# Reading a Binding Site One Mutation at a Time: An Antibody Against an Actinomycete Response Regulator

What are we trying to grip? The target is a response regulator transcription factor from Actinomycetes, and the sequence shown may be only one domain of it. Proteins of this family typically switch genes on or off in response to signals.

Target sequence: MEHLDSGGGLGLSTRDLAVLGMLASGADIAQIASALNYSGRTIKNIIHGITNTLGVNNRTQAVAYVVRAGLL

Where does the binder sit? The site combines helices and loops. Helical residues such as Ala24, Thr60, Val63 and Arg68 form part of it, and loop stretches around Leu10 to Leu12 and Gly70 to Leu72 form the rest. Much of this surface is nonpolar, with Arg68 as a clear positive charge.

The binder is an antibody Fv, a heavy and a light variable domain. Its residues are numbered sequentially along each chain, not by an antibody scheme.

Starting design: VH: QVHLQQSGAELLRPGTSVKMSCKASGYTNPTYLMGWTKQRPGHGLEWIGDILPSENDTNYNEKFKGKATLTADKSSSTAYMQFSSLTSEDSAIYYCARTEHDLKKNEKPTYWGQGTSVTVSS VL: DIILTQDELSNPVTSGESVSISCRSSKSVVSRIGYNLLNWFLQRPGQSPQLLIYLASKRASGVSDRFSGSGSGTDFTLEISRVKAEDVGVYYCQQVRELPVTFGGGTKLEIK

Predicted complex (target, then binder):
Amino acid sequence: MEHLDSGGGLGLSTRDLAVLGMLASGADIAQIASALNYSGRTIKNIIHGITNTLGVNNRTQAVAYVVRAGLL
Amino acid sequence: QVHLQQSGAELLRPGTSVKMSCKASGYTNPTYLMGWTKQRPGHGLEWIGDILPSENDTNYNEKFKGKATLTADKSSSTAYMQFSSLTSEDSAIYYCARTEHDLKKNEKPTYWGQGTSVTVSS
Amino acid sequence: DIILTQDELSNPVTSGESVSISCRSSKSVVSRIGYNLLNWFLQRPGQSPQLLIYLASKRASGVSDRFSGSGSGTDFTLEISRVKAEDVGVYYCQQVRELPVTFGGGTKLEIK
């Protein structure tokens, strides 16, 4: 397993990567929320955190970034 | 196994336009970023841009903005690149490439098309 | 734009020897989350490029363990052990840390 959780709270968590993977597969917020047993609000907050962590402006850019980078 | 088949070679005159294609066949992954790269002899490889068809999102190298237009037809699994206002500088081989993630094996296979040769002559 | 510089190999390589190919970046290719976003490709004569290494050190699917990548930040190395005839071609590094994506100028490997 590559170092997905070695960032000391600064990197992408396994949860973040799960959310990104579902977004990359075309899932909407409700589908992700249902799959992970969270509220839609929680998924939106997770996505916002991911965009801040990666330094991108939106979820579409976040997906493209991680796919291009080989992280997903 | 994904295979990328690109359209055939083009011989064109300056000032015209060209639209080339890249058709994916085989196992279809819902997440695929299709990238386009230019290769001229002596100039190596130059990234043109990419497209994420699921979001209809494109990113362009500024050098090619206004020159290249990337589109995709999800129903036929085909990506397109159109160049306008051709010049001799556009003579090159153009590649499409796609990276997929095999979730069961946690592998990152990358597929490249065979290339489309474009020659622009007066 | 991030400029990647690759040195030329001075001489053709003898089959069975090891070779190192360098790639230097004008700017760090480390992501905000600590990954080195640098790839290595091989383009054999008459063929499309093939991904060898991603994230600076991870081998792509099906790539021989004779290939290994190392380095961080701005300085990267591709090592090829026990060079074979099938390794002939041009090796490119590529950064995906920021747009535009850029490639090095390539390093040609020849065997005598």
């Amino acid at each position: 397993m590559e170092h997905l959780d070695s960032g000391g709270g600064l990197g992408l968590s396994t949860r973040d990567l799960a959310v990104l993977g579902m977004l990359a597969s075309g899932a909407d917020i409700a589908q992700i929320a249902s799959a992970l047993n969270y509220s839609g609000r929680t998924i939106k907050n997770i996505i916002h955190g991911i965009t801040n962590t990666l330094g991108v402006n939106n979820r579409t850019q976040a997906v493209a970034y991680v796919v291009r980078a080989g992280l997903l | 196994q994904v295979h990328l088949q690109q359209s055939g070679a083009e011989l064109l005159r300056p000032g015209t336009s060209v639209k080339m294609s890249c058709k994916a066949s085989g196992y279809t992954n819902p997440t695929y970023l299709m990238g386009w790269t230019k290769q001229r002899p002596g100039h190596g490889l130059e990234w043109i841009g990419d497209i994420l068809p699921s979001e209809n999102d494109t990113n362009y190298n500024e050098k090619f903005k206004g020159k290249a237009t990337l589109t995709a037809d999800k129903s036929s699994s085909t990506a397109y690149m159109q160049f306008s206002s051709l010049t001799s500088e556009d003579s090159a081989i153009y590649y499409c490439a796609r990276t997929e993630h095999d979730l069961k094996k946690n592998e990152k296979p990358t597929y490249w098309g065979q290339g489309t040769s474009v020659t622009v002559s007066s | 734009d991030i400029i990647l510089t690759q040195d030329e190999l001075s001489n053709p390589v003898t089959s069975g020897e090891s070779v190192s190919i360098s790639c230097r970046s004008s700017k760090s290719v480390v992501s905000r989350i600590g990954y080195n976003l640098l790839n290595w490709f091989l383009q054999r004569p008459g063929q499309s490029p093939q991904l060898l290494i991603y994230l600076a050190s991870k081998r792509a699917s099906g790539v021989s363990d004779r290939f290994s990548g190392s380095g961080s930040g701005t300085d990267f190395t591709l090592e090829i052990s026990r060079v074979k005839a099938e390794d002939v071609g041009v090796y490119y590094c590529q950064q995906v840390r920021e747009l535009p994506v850029t490639f090095g100028g390539g390093t040609k490997l020849e065997i005598k």

At the start, heavy Asp50 forms a salt bridge with target Arg68, and heavy Glu55 hydrogen-bonds to target Thr60. Several nonpolar light-chain residues cover the loops. The structures here are computed models, and whether each change helps, harms or leaves binding alone is likewise a calculation, not a measurement.

Each trial starts from the best design so far, which we call the parent. Try to guess each answer before reading on.

## The light-chain side

Trial 1

Problem: Light Tyr54 lies in the framework, just outside the binding loops. What happens with the mutation tyrosine 54 to phenylalanine, which removes only a hydroxyl group?

Solution: The mutation is disfavored by the calculation, and the parent stays. In the parent, light Tyr54 only grazes target Gly70. With phenylalanine, the model no longer settles on a reliable placement against the target. So slight a contact does not explain the result, though the lost hydroxyl is the only chemical difference.

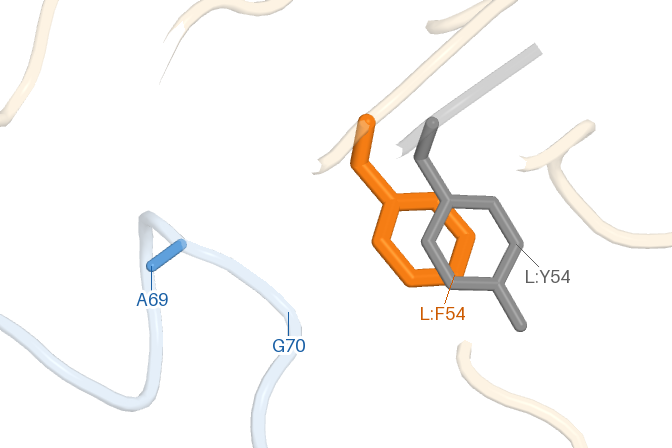
Close-up of light tyrosine 54 to phenylalanine, with target Ala69 and Gly70 drawn. Only one of the repeated predictions is pictured each time, with dashes for its possible hydrogen bonds; the description keeps to bonds found in a majority of the models.

Trial 2

Problem: Now take two mutations in CDR-L1 together: light isoleucine 33 to valine and light leucine 37 to tyrosine. One trims a nonpolar side chain, and the other brings in a larger aromatic one. Does the pair help?

Solution: The pair is predicted to bind worse, so the parent is unchanged. Light Ile33 had been nestled against target Leu10, Gly11, Leu12 and Leu54, while light Leu37 lay against Ala69. Neither replacement has a dependable modelled position. Valine may fill less of the nonpolar pocket and tyrosine may be too bulky, but this trial cannot divide the blame.

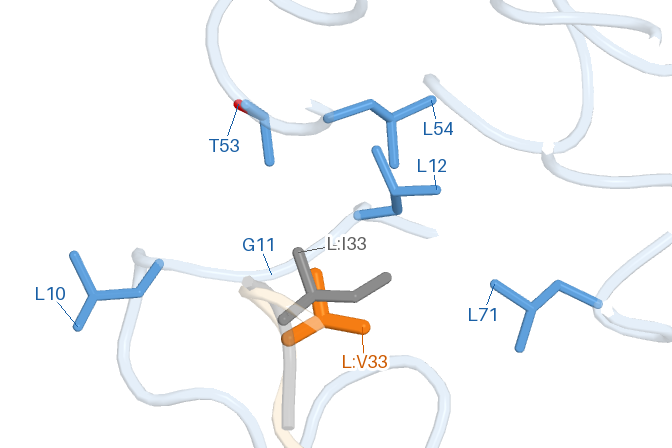
Close-up of light isoleucine 33 to valine, laid onto the earlier design's pose, with target Leu10, Gly11, Leu12, Thr53, Leu54 and Leu71 drawn.

Trial 3

Problem: In CDR-L2, consider light leucine 55 to asparagine. The two side chains are similar in size, but one is nonpolar and the other polar. Which does the site prefer?

Solution: The modelled interaction gets weaker with asparagine, and the parent keeps its leucine. That leucine rests on target Leu71, a contact between two nonpolar side chains. The model gives asparagine no trustworthy placement there. A likely reason is that a polar amide is a poor partner for leucine.

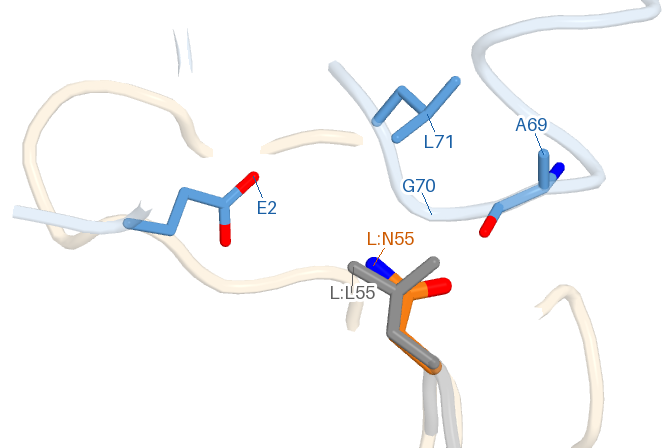
Close-up of light leucine 55 to asparagine, laid onto the earlier design's pose, with target Glu2, Ala69, Gly70 and Leu71 drawn.

## Heavy position 50 and light position 37

Trial 4

Problem: Two mutations now fall on different chains: heavy aspartate 50 to leucine, in CDR-H2, and light leucine 37 to proline, in CDR-L1. Can the interface absorb both?

Solution: The calculation disfavors the double mutant, and the parent carries on. Heavy Asp50 had made a salt bridge with target Arg68, and light Leu37 had touched Ala69. Neither new residue is placed with confidence. Leucine has no charge to offer the arginine, which probably matters, but the share of each mutation remains unknown.

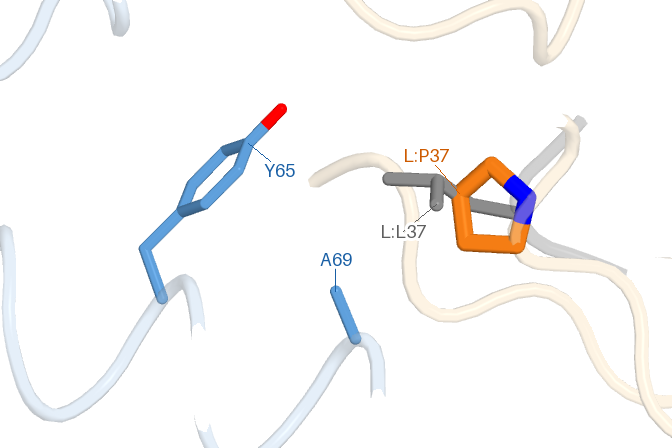
Close-up of light leucine 37 to proline, laid onto the earlier design's pose, with target Tyr65 and Ala69 drawn.

Trial 5

Problem: Suppose heavy aspartate 50 becomes tryptophan, while light leucine 55 becomes asparagine. Could a large aromatic ring at heavy 50 make up for the missing negative charge?

Solution: No gain appears: this pair is predicted to bind worse than the parent, which is retained. The salt bridge to target Arg68 is no longer supported, nor is the light-chain contact with Leu71. Tryptophan cannot supply the negative charge, which may contribute. Since the asparagine was already disfavored by itself in trial 3, the tryptophan's own effect stays open.

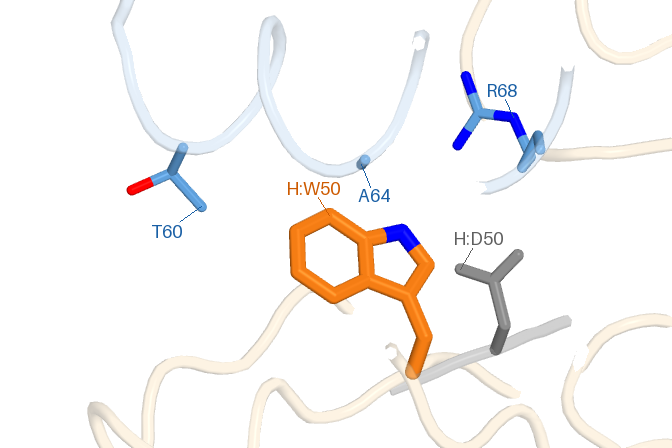
Close-up of heavy aspartate 50 to tryptophan, with target Thr60, Ala64 and Arg68 drawn.

Trial 6

Problem: Here heavy position 50 changes alone, from aspartate to lysine. What does reversing the charge do?

Solution: The modelled interaction weakens, and aspartate remains in the parent. This trial isolates the position. Aspartate is negative and pairs with the positive target Arg68, whereas lysine is positive too. Repulsion between like charges is the probable cause, and the model finds no well-defined arrangement for the new residue.

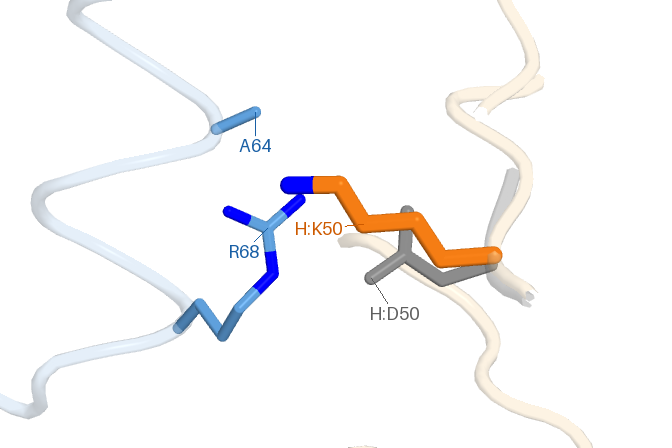
Close-up of heavy aspartate 50 to lysine, laid onto the earlier design's pose, with target Ala64 and Arg68 drawn.

Trial 7

Problem: Light leucine 37 to tyrosine was seen earlier with a partner. What does it do on its own?

Solution: Even alone, it is disfavored by the calculation, so the parent holds. The leucine's contact with target Ala69 is not replaced by any reliable tyrosine contact. The larger, partly polar ring may simply suit this spot less well. The result also means that trial 2 does not show whether light valine 33 was harmful.

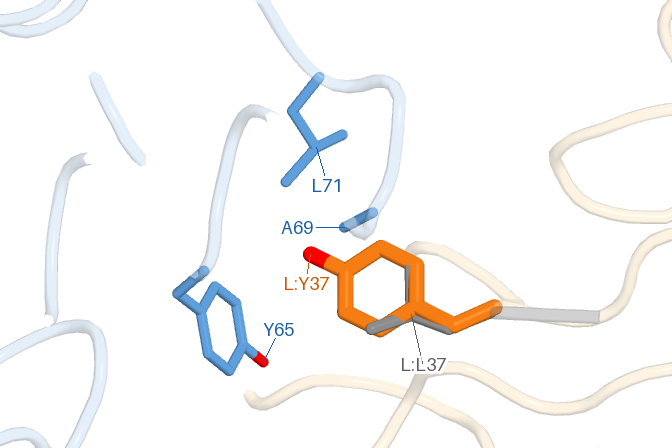
Close-up of light leucine 37 to tyrosine, laid onto the earlier design's pose, with target Tyr65, Ala69 and Leu71 drawn.

Trial 8

Problem: What about a gentler mutation at the same place, light leucine 37 to methionine? Both side chains are nonpolar and of similar size.

Solution: Methionine is also predicted to bind worse, and the parent is kept. Again the leucine's contact with target Ala69 gives way to an uncertain placement. Polarity cannot be the explanation this time, and the contacts do not supply another. The position appears sensitive to shape as well as to nonpolar character, but that is only a tentative reading.

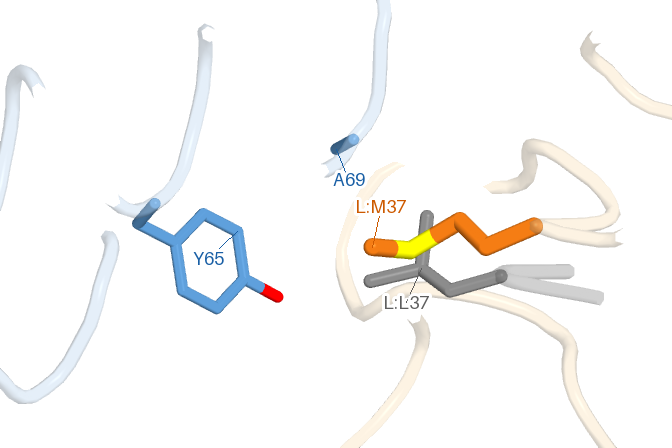
Close-up of light leucine 37 to methionine, with target Tyr65 and Ala69 drawn.

## CDR-H1 and CDR-H2 beside Ala24

Trial 9

Problem: In CDR-H1, heavy threonine 31 hydrogen-bonds through its side chain to the backbone of target Ala24. The mutation is threonine 31 to valine, which has a similar size but cannot make that bond. Is this a good trade?

Solution: It is favored by the calculation, and the valine design becomes the parent. The hydrogen bond disappears, but valine lies against target Ala24 and Ser25. Elsewhere, heavy Glu55 gains contact with Val63, heavy Thr99 with Val67, and heavy His101 with Gly70. A nonpolar side chain probably suits the surface of Ala24 well enough to repay the lost bond.

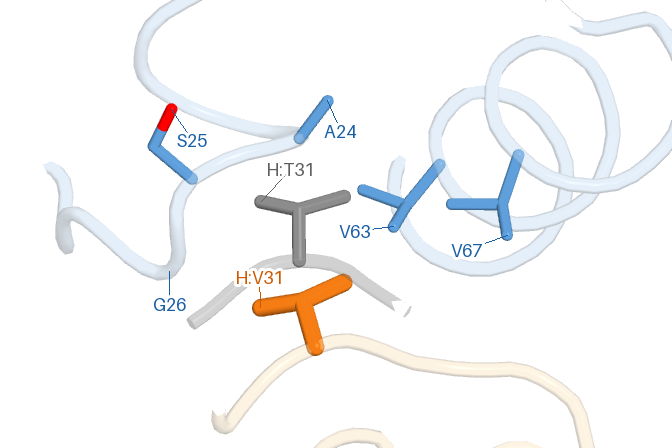
Close-up of heavy threonine 31 to valine, with target Ala24, Ser25, Gly26, Val63 and Val67 drawn.

Trial 10

Problem: Heavy Glu55, in CDR-H2, looks busy in the new parent: it has a salt bridge with target Arg59, a hydrogen bond to Thr60, and contacts with Thr60 and Val63. What if glutamate 55 becomes isoleucine, giving up both polar links?

Solution: The mutation is strongly favored, with a large predicted improvement, and it joins the parent. Isoleucine touches target Ala24, Thr60 and Val63. Heavy Leu52 also reaches Val67, and the side chain of heavy Ser54 hydrogen-bonds to the backbone of Ala24. There are losses too: heavy Thr99 leaves Val67, and heavy His101 leaves Leu71. The likely gain is a nonpolar side chain facing the nonpolar Ala24 and Val63.

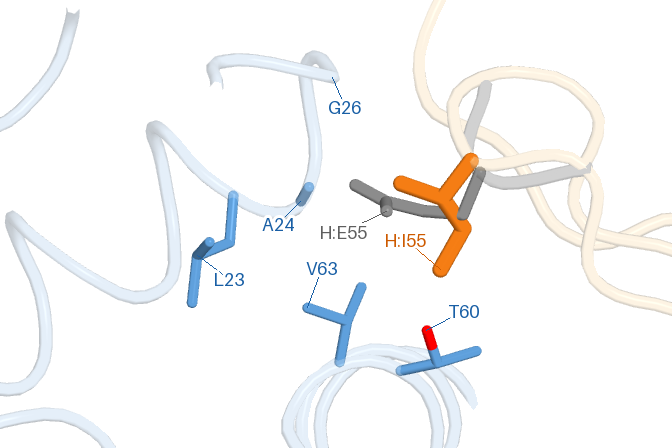
Close-up of heavy glutamate 55 to isoleucine, with the old binder laid onto the new pose and target Leu23, Ala24, Gly26, Thr60 and Val63 drawn.

## CDR-H3 and the surrounding loops

Trial 11

Problem: Two mutations come together in CDR-H3: heavy histidine 101 to valine and heavy leucine 103 to phenylalanine. What follows when one polar residue becomes nonpolar and one nonpolar residue becomes aromatic?

Solution: The pair is predicted to bind better, and both mutations enter the parent. Histidine had contacted target Leu72 and hydrogen-bonded to its backbone; valine touches Val67 and Leu72 instead. Phenylalanine keeps the old leucine's contact with Leu72 and adds Gly21. Light Ile33 loses Leu54. Wider nonpolar contact is a plausible reason, but the two contributions are not separated.

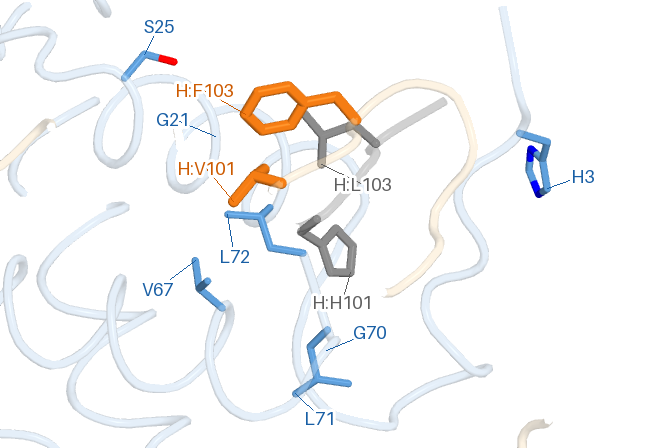
Close-up of heavy histidine 101 to valine and heavy leucine 103 to phenylalanine, with target residues including Gly21, Val67, Gly70, Leu71 and Leu72 drawn.

Trial 12

Problem: Next come heavy lysine 108 to arginine, in CDR-H3, and light leucine 99 to methionine, in CDR-L3. Both swaps look conservative. Are they harmless?

Solution: Together they are disfavored, and the parent is not replaced. Heavy Arg108 keeps the side-chain hydrogen bond to the backbone of target Arg68, adds one to that of Val67, and still touches Gly70. Light Met99, by contrast, has only a faint contact with Arg68, where leucine sat firmly. That loosening may matter, but the trial does not isolate it.

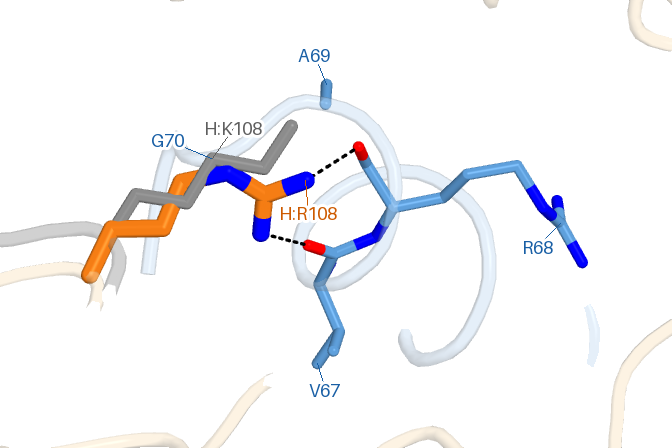
Close-up of heavy lysine 108 to arginine, with target Val67, Arg68, Ala69 and Gly70 drawn.

Trial 13

Problem: Return to CDR-H2 with heavy isoleucine 55 to aspartate. Can a short, negatively charged side chain serve here?

Solution: The modelled interaction becomes much weaker, so isoleucine stays in the parent. Aspartate gains a hydrogen bond to target Thr60 and keeps touching it, but contacts with Ala24 and Val63 vanish. Nearby, heavy Leu52 swaps Val67 for Val63, heavy Thr99 gains Val67, and light Leu55 loses Leu71. One polar bond probably does not repay placing a charge beside nonpolar residues.

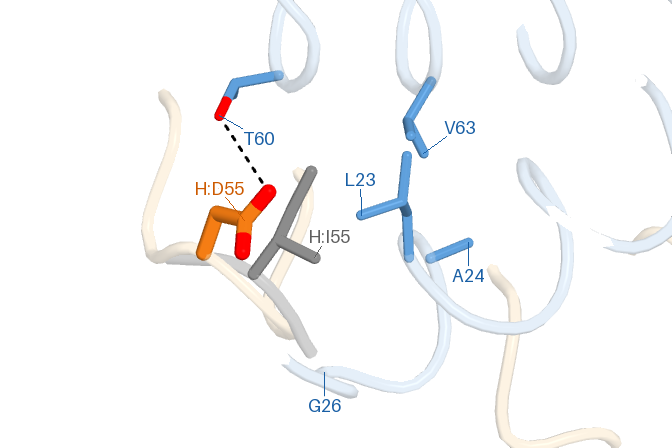
Close-up of heavy isoleucine 55 to aspartate, with target Leu23, Ala24, Gly26, Thr60 and Val63 drawn.

Trial 14

Problem: In CDR-H1, heavy asparagine 29 becomes serine and heavy proline 30 becomes threonine. How much do these neighbors of heavy Val31 matter?

Solution: Predicted binding is essentially unchanged, and the parent is kept. Neither position has a lasting contact with the target, before or after. That absence fits the neutral result, although two small opposing effects could also cancel.

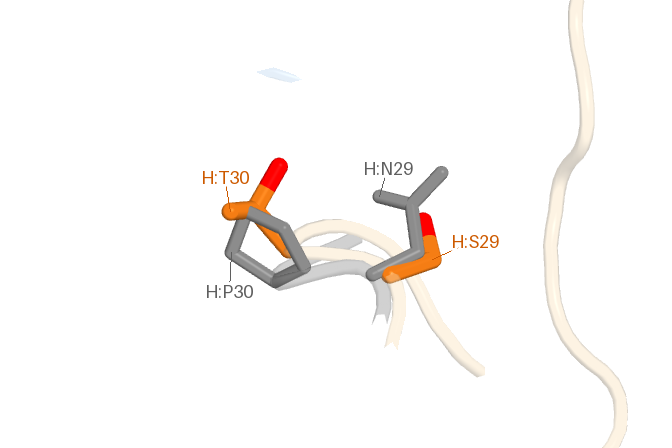
Close-up of heavy asparagine 29 to serine and heavy proline 30 to threonine, with no target residue close enough to be drawn.

Trial 15

Problem: Heavy Lys108 now changes alone, to tryptophan. Could a broad aromatic side chain do the work of a long, charged one?

Solution: Tryptophan is predicted to bind far worse, and the parent retains lysine. It still touches target Gly70 but loses the hydrogen bond to the backbone of Arg68. The whole binder also shifts in the model: light Ile33 loses Gly11 and Leu12, and light Leu37 loses Tyr65. The ring's bulk may force this shift.

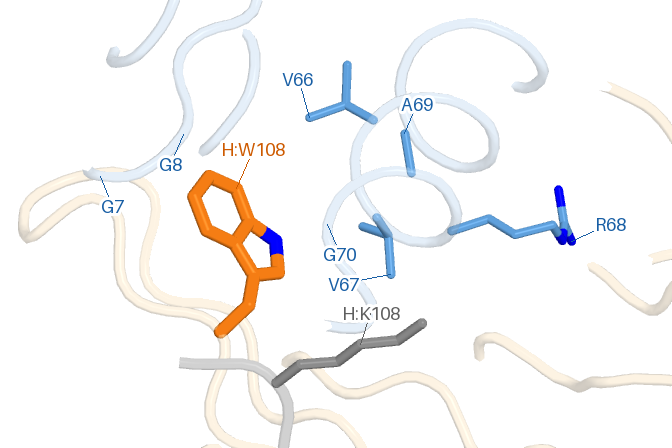
Close-up of heavy lysine 108 to tryptophan, with target residues including Val67, Arg68, Ala69 and Gly70 drawn.

Trial 16

Problem: In CDR-L1, light valine 29 becomes leucine, a slightly larger nonpolar residue. Does the extra size find a use?

Solution: The calculation sees hardly any difference, and the parent remains in place. Neither side chain has a steady contact with the target, so the added bulk probably meets nothing there.

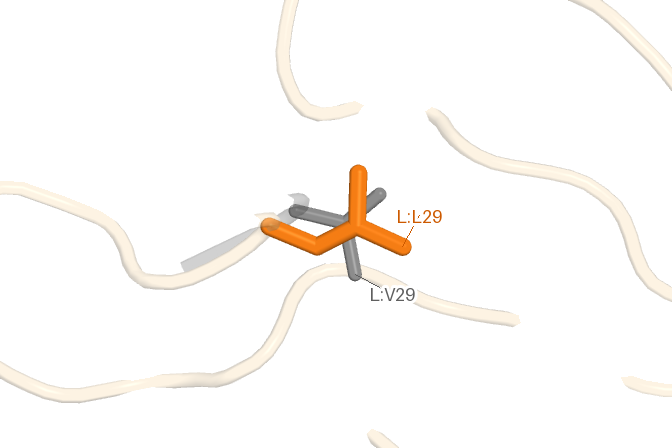
Close-up of light valine 29 to leucine, with no target residue close enough to be drawn.

Trial 17

Problem: Finally, heavy isoleucine 55 becomes glutamate, the residue the starting design had there. With CDR-H3 now altered, is the old side chain acceptable again?

Solution: It is heavily disfavored, and the parent keeps isoleucine. The contacts with target Ala24, Thr60 and Val63 are no longer reliably modelled. As with aspartate, a negative charge probably suits these nonpolar neighbors poorly, and the outcome agrees with trial 10 seen in reverse.

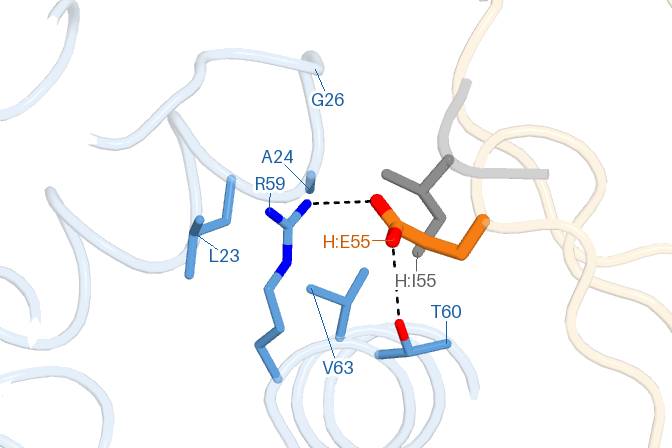
Close-up of heavy isoleucine 55 to glutamate, with target Leu23, Ala24, Gly26, Arg59, Thr60 and Val63 drawn.

## The whole interface

Which design finishes best? It is the parent left standing after trial 11, carrying heavy valine 31, isoleucine 55, valine 101 and phenylalanine 103. It is predicted to bind far better than the starting design, and its modelled interface is confident.

Final design: VH: QVHLQQSGAELLRPGTSVKMSCKASGYTNPVYLMGWTKQRPGHGLEWIGDILPSINDTNYNEKFKGKATLTADKSSSTAYMQFSSLTSEDSAIYYCARTEVDFKKNEKPTYWGQGTSVTVSS VL: DIILTQDELSNPVTSGESVSISCRSSKSVVSRIGYNLLNWFLQRPGQSPQLLIYLASKRASGVSDRFSGSGSGTDFTLEISRVKAEDVGVYYCQQVRELPVTFGGGTKLEIK

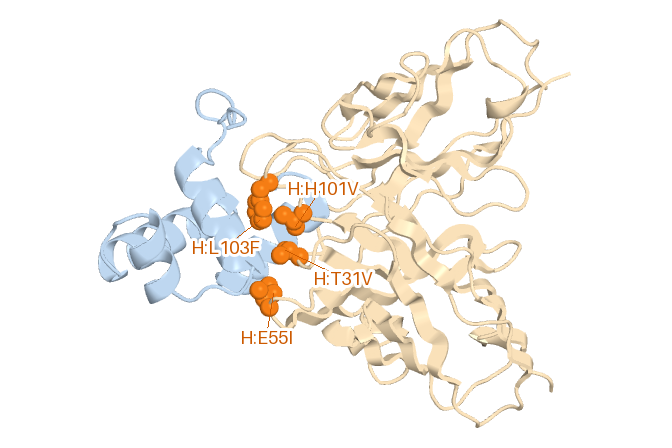
The whole final complex, with the target in pale blue, the binder in pale orange, and the side chains that differ from the start as orange spheres.

## What this target wants from a binder

What do the predictions favor? First, a nonpolar patch from CDR-H1 and CDR-H2 against target Ala24, Thr60 and Val63. At heavy 55, isoleucine is preferred to both glutamate and aspartate, so avoid a negative charge there. At heavy 31, valine is preferred to threonine, even at the cost of a hydrogen bond.

Second, a negative charge opposite target Arg68. Heavy Asp50 fills this role, and lysine alone is disfavored. Leucine and tryptophan also fared worse, but only alongside light-chain mutations.

Third, CDR-H3 should cover target Leu72 and its surroundings. Valine at heavy 101 and phenylalanine at heavy 103 are favored as a pair, with their separate merits untested. Lysine suits heavy 108, where tryptophan is to be avoided; arginine is unresolved because it was tried only with light methionine 99.

Fourth, the light chain should keep its nonpolar contacts. Leucine at light 55 is preferred to asparagine beside target Leu71. Leucine at light 37 outperforms tyrosine and methionine alone, and proline in a pair. Keep tyrosine at light 54, though the reason is unclear. Whether light isoleucine 33 tolerates valine remains open.

Where is there freedom? Heavy 29 and 30 and light 29 have no steady target contact, and the mutations tried there changed little. The broad lesson is to match each side chain to its neighbors: nonpolar against nonpolar, and opposite charge against charge. A polar bond is worth keeping only when it costs little nonpolar contact.